Designing a minibinder against phenylalanyl-tRNA synthetase

An exposed tryptophan marked one edge of the chosen site on the alpha subunit of phenylalanyl-tRNA synthetase from Bacillaceae. It lay in a loop beside strands bearing both charged and hydrophobic side chains. All structures and outcomes here were computed, and none was measured in an assay.

Target: MRFEQFGFENMTGDLNRLDSLMSDYGLVRAEQWDYERVSYDRKFELKDGVFYLRVQGYAVEGDVGAHKAVIKLLVPLLGKHYYPHGLEYGEDEHFPSTLVKQCESVLAEIKKELDEFNGL

Starting binder: GPPVLSPAQQRMLELAEAIGENNLQFSAERAKGDGSAASAARYEALRREFRRLNEELARYPISPKMYSYLEAVMRRGQ

The two are predicted to dock like this:
């Protein structure tokens, strides 16, 4: 699932501020597989499977490895984990409606804080 | 015959492959990094290309299912 309604893709922020903000909502920066990209992930272990709310971004200034970067955010995602293939974002019937509503609420709060610090 | 990608789907796939290749080149440059001005210039060129590729990919209306596929392509060989 992609959450196109919030406008995250228009936002930039300081890496250290983003790390702190995302952490307040349970999104933890995933281990780097790409030197210029970040992923903030919140895991949900439900009866129906393991799901991740994922907010990705990439550096437009600085270096993620040096913790001195300005990050442009991407459209947030909700994915179902399929070992070993990673996350599947398609097939809307995979996502419990209560989980989707929780993710929308979390993203709305994050976006509100991002709007207050526009250009972090 | 084999499946035919739309021009947009073909471009999205090409961008995902180029992003993956760029990351491999960044890793190789980092592994041999010698602190020279030439090494710094190669890093900067790789970062600029990476940002250009991501900016172009972001202009496409990517479905959730397509993004799952593109993400897997970007990670191949990592």
């Amino acid at each position: 699932m992609r959450f196109e309604q919030f406008g995250f893709e228009n936002m930039t922020g300081d890496l250290n501020r983003l790390d702190s903000l995302m952490s307040d909502y349970g999104l933890v920066r995933a281990e780097q597989w790409d030197y210029e990209r970040v992923s903030y992930d919140r895991k949900f272990e439900l009866k129906d499977g393991v799901f991740y709310l994922r907010v990705q971004g990439y550096a437009v200034e600085g270096d993620v490895g040096a913790h001195k970067a300005v990050i442009k955010l991407l459209v947030p995602l909700l994915g179902k984990h399929y070992y070993p293939h990673g996350l599947e974002y398609g097939e809307d019937e995979h996502f419990p409606s209560t989980l989707v509503k929780q993710c929308e609420s979390v993203l709305a709060e994050i976006k509100k804080e991002l709007d207050e610090f526009n250009g972090l | 015959g084999p499946p035919v990608l739309s021009p947009a789907q073909q471009r999205m796939l090409e961008l995902a492959e180029a992003i993956g290749e760029n990351n491999l080149q960044f890793s190789a440059e980092r592994a041999k990094g010698d602190g020279s001005a030439a090494s710094a210039a190669r890093y900067e060129a790789l970062r600029r290309e990476f940002r250009r590729l991501n900016e172009e990919l972001a202009r496409y209306p990517i479905s959730p299912k397509m993004y799952s596929y593109l993400e897997a392509v970007m990670r191949r060989g990592q």

The binder had three helices and 78 residues. Each mutant was made from, and compared with, the best design so far, called the parent.

The first mutant combined Y67Q and S68D in helix 3. Y67 had hydrogen-bonded to target Q56 and rested against target L77 and Y89, while S68 bonded to target E88 and the Y89 backbone. It came out far behind in the prediction, with no reliable placement. Aspartate may have been repelled by target E88.

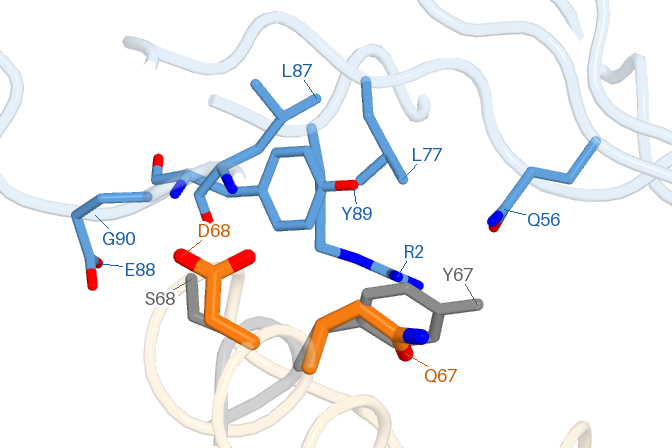
Y67Q and S68D overlaid on the parent's pose near target Q56, E88 and Y89, with old side chains gray, new ones orange and target residues blue. Dashes in these pictures mark polar contacts in a single prediction; the text goes by what most predictions agree on, which may be fewer bonds.

Next came R51L, I62T and P64M. R51 had hydrogen-bonded to the backbone of target A59, V60 and G62, the I62 backbone bonded to target R2, and P64 touched target M1, R2 and Y89. The prediction put this mutant far behind, its position uncertain. Leucine cannot supply arginine's hydrogen bonds, one possible cause.

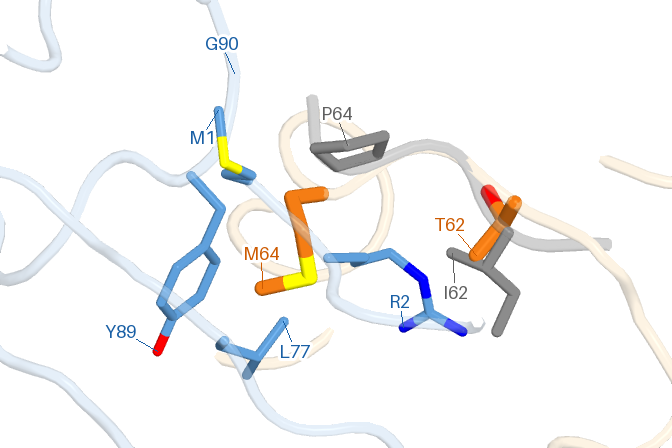
P64M and I62T on the parent's pose, near target M1, R2 and Y89.

R30Y, R47E and P64Q altered all three helices. R30 had leaned on target Y35, R47 formed salt bridges with target E36 and D63, and P64 lay near the target's amino terminus. This mutant also finished far behind, without a dependable pose. Reversing a charge beside acidic partners probably contributed.

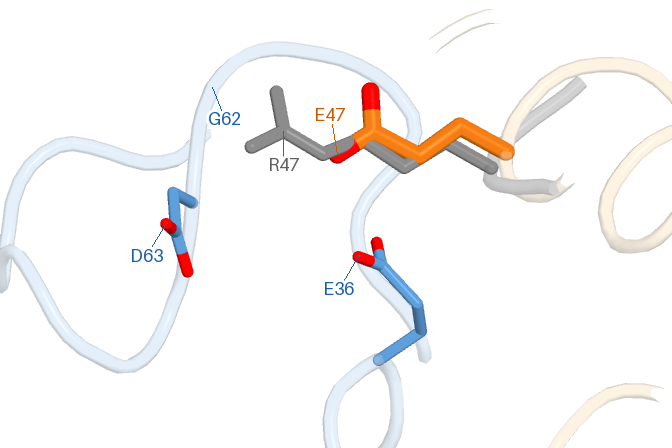
R47E on the parent's pose, beside target E36 and D63.

F26P and K65F replaced a ring lying against target Y35 and a lysine paired with target E91. The mutant came out behind and could not be placed with confidence. Proline disrupts helices and phenylalanine cannot form a salt bridge, so either could have been responsible.

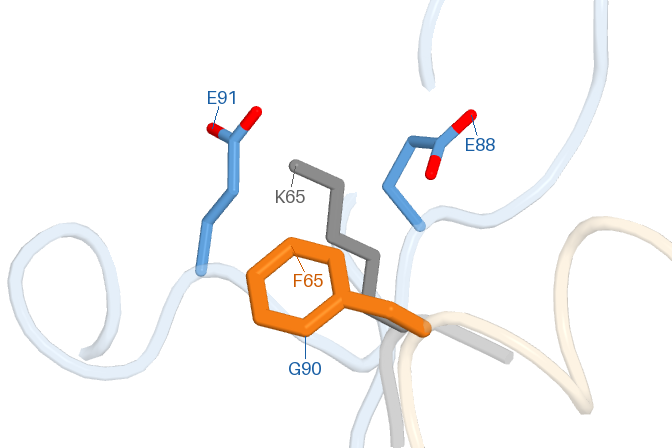
K65F beside target E88 and E91.

In the mutant carrying E55F, P64V and S68Y, the old glutamate had only grazed target Y58, while the proline and serine both met target Y89. It fell far behind in the prediction. No clear pose emerged, though tyrosine may have been too bulky for the serine's place.

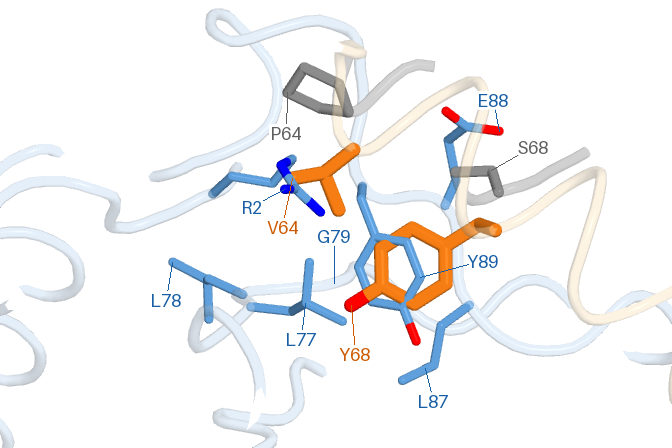
S68Y and P64V on the parent's pose, near target L77, E88 and Y89.

S27M, R30E and A40S changed two residues touching target Y35 and an alanine with no lasting target contact. The prediction came out about level. None of the new side chains held the target, but binder N22, L46 and F50 gained contacts with target Y35, perhaps compensating.

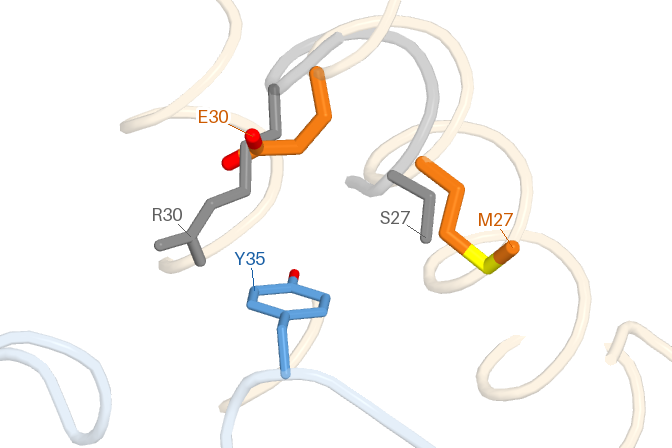
R30E and S27M near target Y35.

F26M, F50Y and R75K followed. F26 had rested on target Y35, F50 on target D34, E36 and R37, and R75 on target W33, near the like charge of target R54. Although chemically conservative, the mutant came out behind. Its pose was too uncertain to explain why.

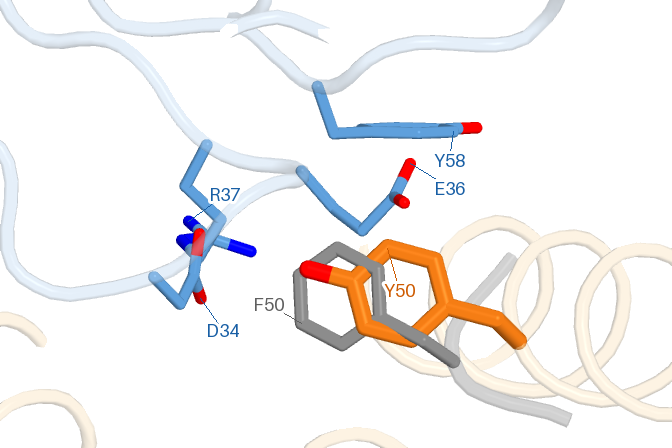
F50Y among target D34, E36, R37 and Y58.

F50H, E55Q and Y67Q replaced the ring over target D34, E36 and R37, the glutamate skimming target Y58, and the tyrosine bonded to target Q56. This mutant came out far ahead in the prediction and became the parent. H50 hydrogen-bonded to target D34, Q55 settled against target Y58, and Q67 bonded to target R2 while retaining contact with target L77 and Y89. A polar ring plausibly suited the acidic loop, although no substitution could be credited alone. The reappearance of Y67Q cast suspicion on S68D in the first mutant.

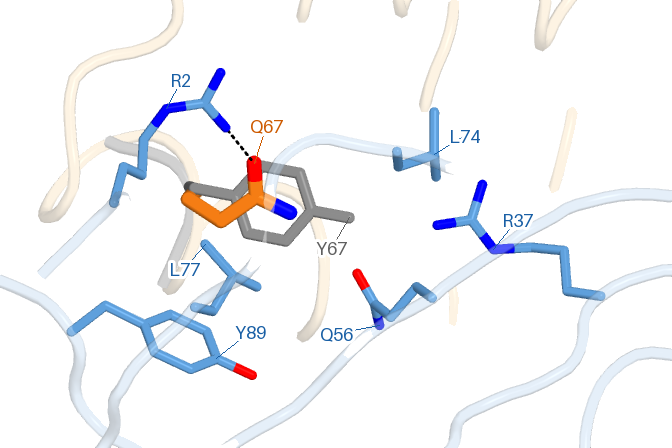
Y67Q among target R2, Q56, L77 and Y89.

I62T and S68D were then paired. I62 had bonded through its backbone to target R2, and S68 to the backbone of target Y89. The result lay far behind the new parent. D68 gained a salt bridge to target R54, but the binder shifted, T62 lost hold of the target, and R47 lost its salt bridge to target D63. The new charge pair apparently did not repay those losses.

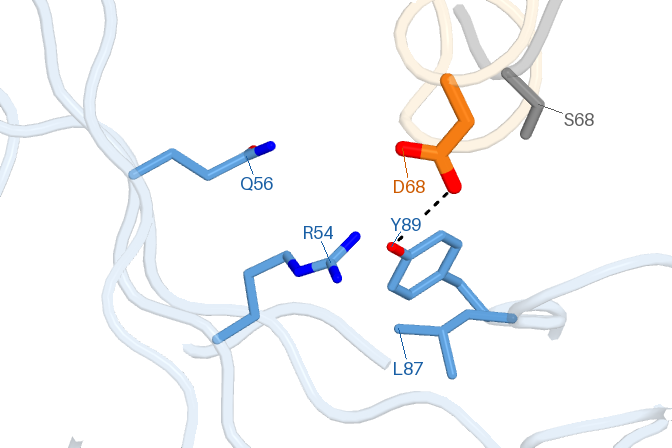
S68D near target R54 and Y89, with the parent laid onto the mutant's pose.

N22D and S68D put acids in place of residues hydrogen-bonded to target Y35 and Y89, respectively. The prediction left this mutant far behind, with no settled pose. Every mutant containing D68 had now trailed, suggesting that aspartate fitted poorly there, though it was never tested alone.

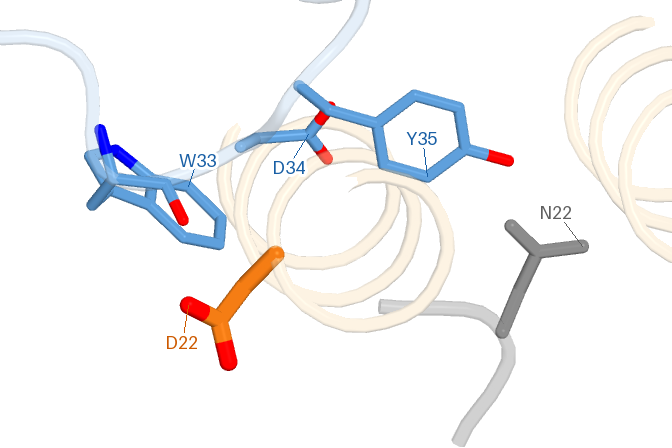
N22D on the parent's pose, near target W33, D34 and Y35.

S27N and I62T changed a serine now free of steady target contact and the loop residue bonded to target R2. This mutant came out far behind. N27 remained unengaged, T62 only brushed target R2, and binder E71 lost its hydrogen bond to target Q56. Since the bond at position 62 had involved the backbone, isoleucine may have served to position the loop.

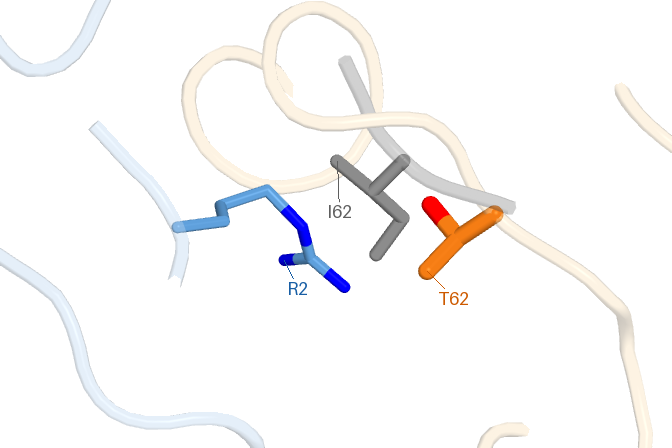
I62T beside target R2.

S27N and R30E changed two helix 1 residues, neither in steady contact with the target. The mutant came out ahead in the prediction and was carried forward as the parent. Neither new residue engaged the target, but the pose shifted: binder L5 reached target L87, and P64 left target R2, Y89 and G90 for L77 and G79. The contacts did not explain how the substitutions caused this. The outcome did point to I62T as the preceding mutant's likelier liability.

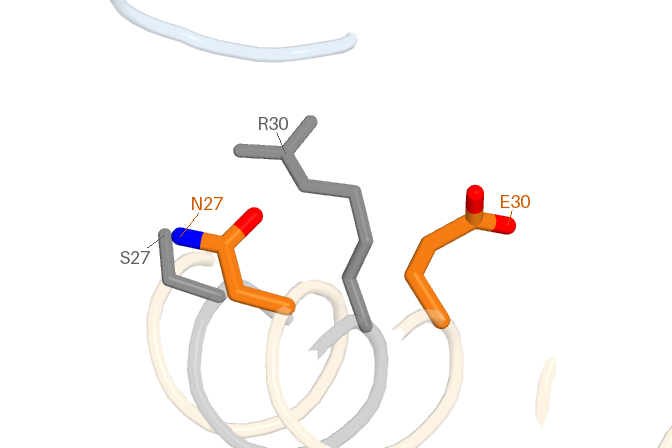
S27N and R30E, with no target residue near enough to draw.

E71Q and Q78M came next. E71 had touched target W33, paired with target R54 and hydrogen-bonded to target Q56, whereas Q78 scarcely reached target W33. The mutant dropped far behind and lacked a trustworthy pose. Glutamine keeps glutamate's shape but not its charge, making the forfeited salt bridge a plausible cause.

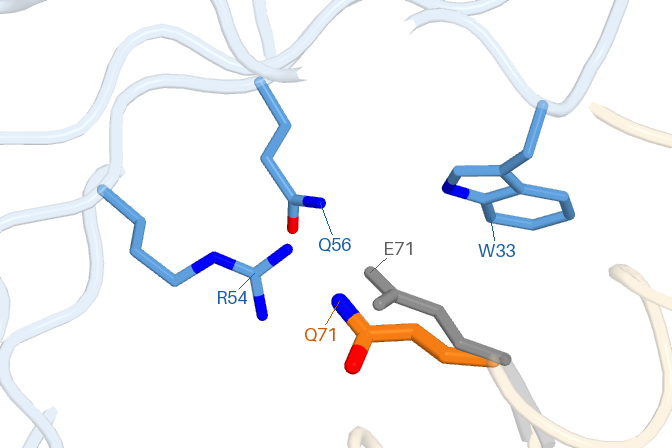
E71Q on the parent's pose, near target W33, R54 and Q56.

A58P, Y60D and Q78E replaced residues in only glancing contact with target L74, R2 and W33, respectively. The prediction placed the mutant far behind, without a definite pose. Such slight contacts explained little, but proline in helix 2 may have disturbed the binder's fold.

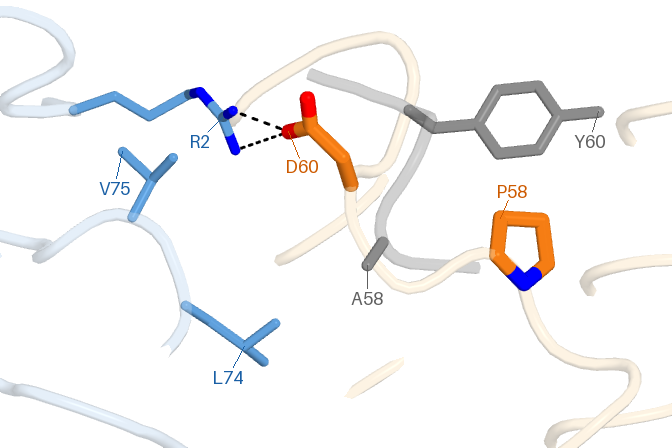
Y60D and A58P near target R2, L74 and V75.

R47H and N54F altered helix 2, where R47 paired with target E36 and D63, and N54 hydrogen-bonded to target R37 and touched target Y58. This mutant came out far behind, its placement unresolved. Histidine is shorter than arginine and mostly neutral, and phenylalanine lacks asparagine's amide, so both probably sacrificed polar interactions.

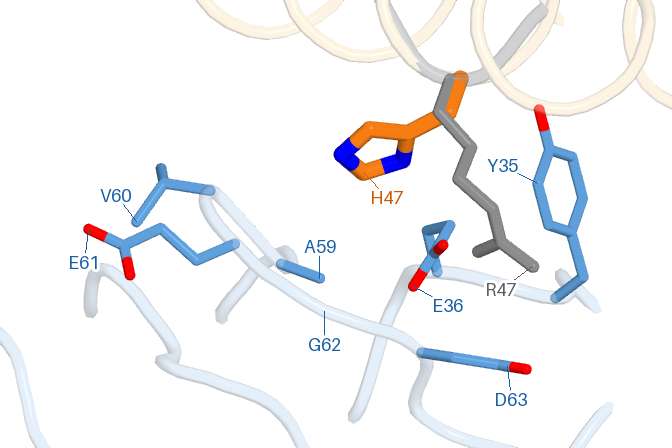
R47H on the parent's pose, near target E36 and D63.

I62F and Q67L changed the residue bonded to target R2 and the glutamine lying against target Q56 and L77. The pair ended far behind in the prediction. L67 touched target L77 and Y89, but F62 hardly met target R2, and binder L5 lost target L87. As with threonine, replacing I62 may have unsettled the loop, though Q67L could share the cost.

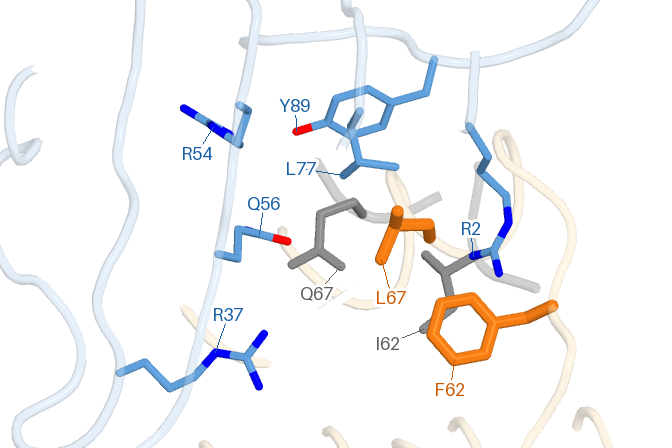
Q67L and I62F near target R2, Q56, L77 and Y89.

The best design overall carried S27N, R30E, F50H, E55Q and Y67Q. It came out far ahead of the start in the prediction, with a confidently modelled interface.

Final binder: GPPVLSPAQQRMLELAEAIGENNLQFNAEEAKGDGSAASAARYEALRREHRRLNQELARYPISPKMQSYLEAVMRRGQ

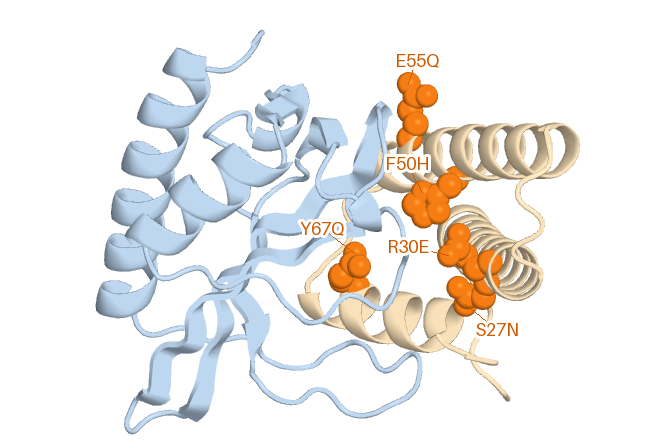
The final complex, with the target pale blue, the binder pale orange and side chains differing from the start as orange spheres.

The predictions favored a binder that matched this target's charges and hydrogen-bonding groups. Helix 2 carried arginine at 47 for target E36 and D63, histidine at 50 for target D34, arginine at 51 for the backbone of target A59, V60 and G62, and asparagine at 54 for target R37. Binder N22, N23 and F26 surrounded target Y35. Helix 3 offered proline at 64 to the patch around target L77, lysine at 65 to target E91, glutamine at 67 to target Q56 and L77, and glutamate at 71 to target R54, while binder M74 and R75 covered target W33.

The predictions also favored keeping isoleucine at binder position 62 and a small, neutral serine at 68, whereas 27 and 30 tolerated change. They argued against removing the charges at 47 and 71 or adding prolines within helices. Because substitutions always came in groups, these preferences remained inferences.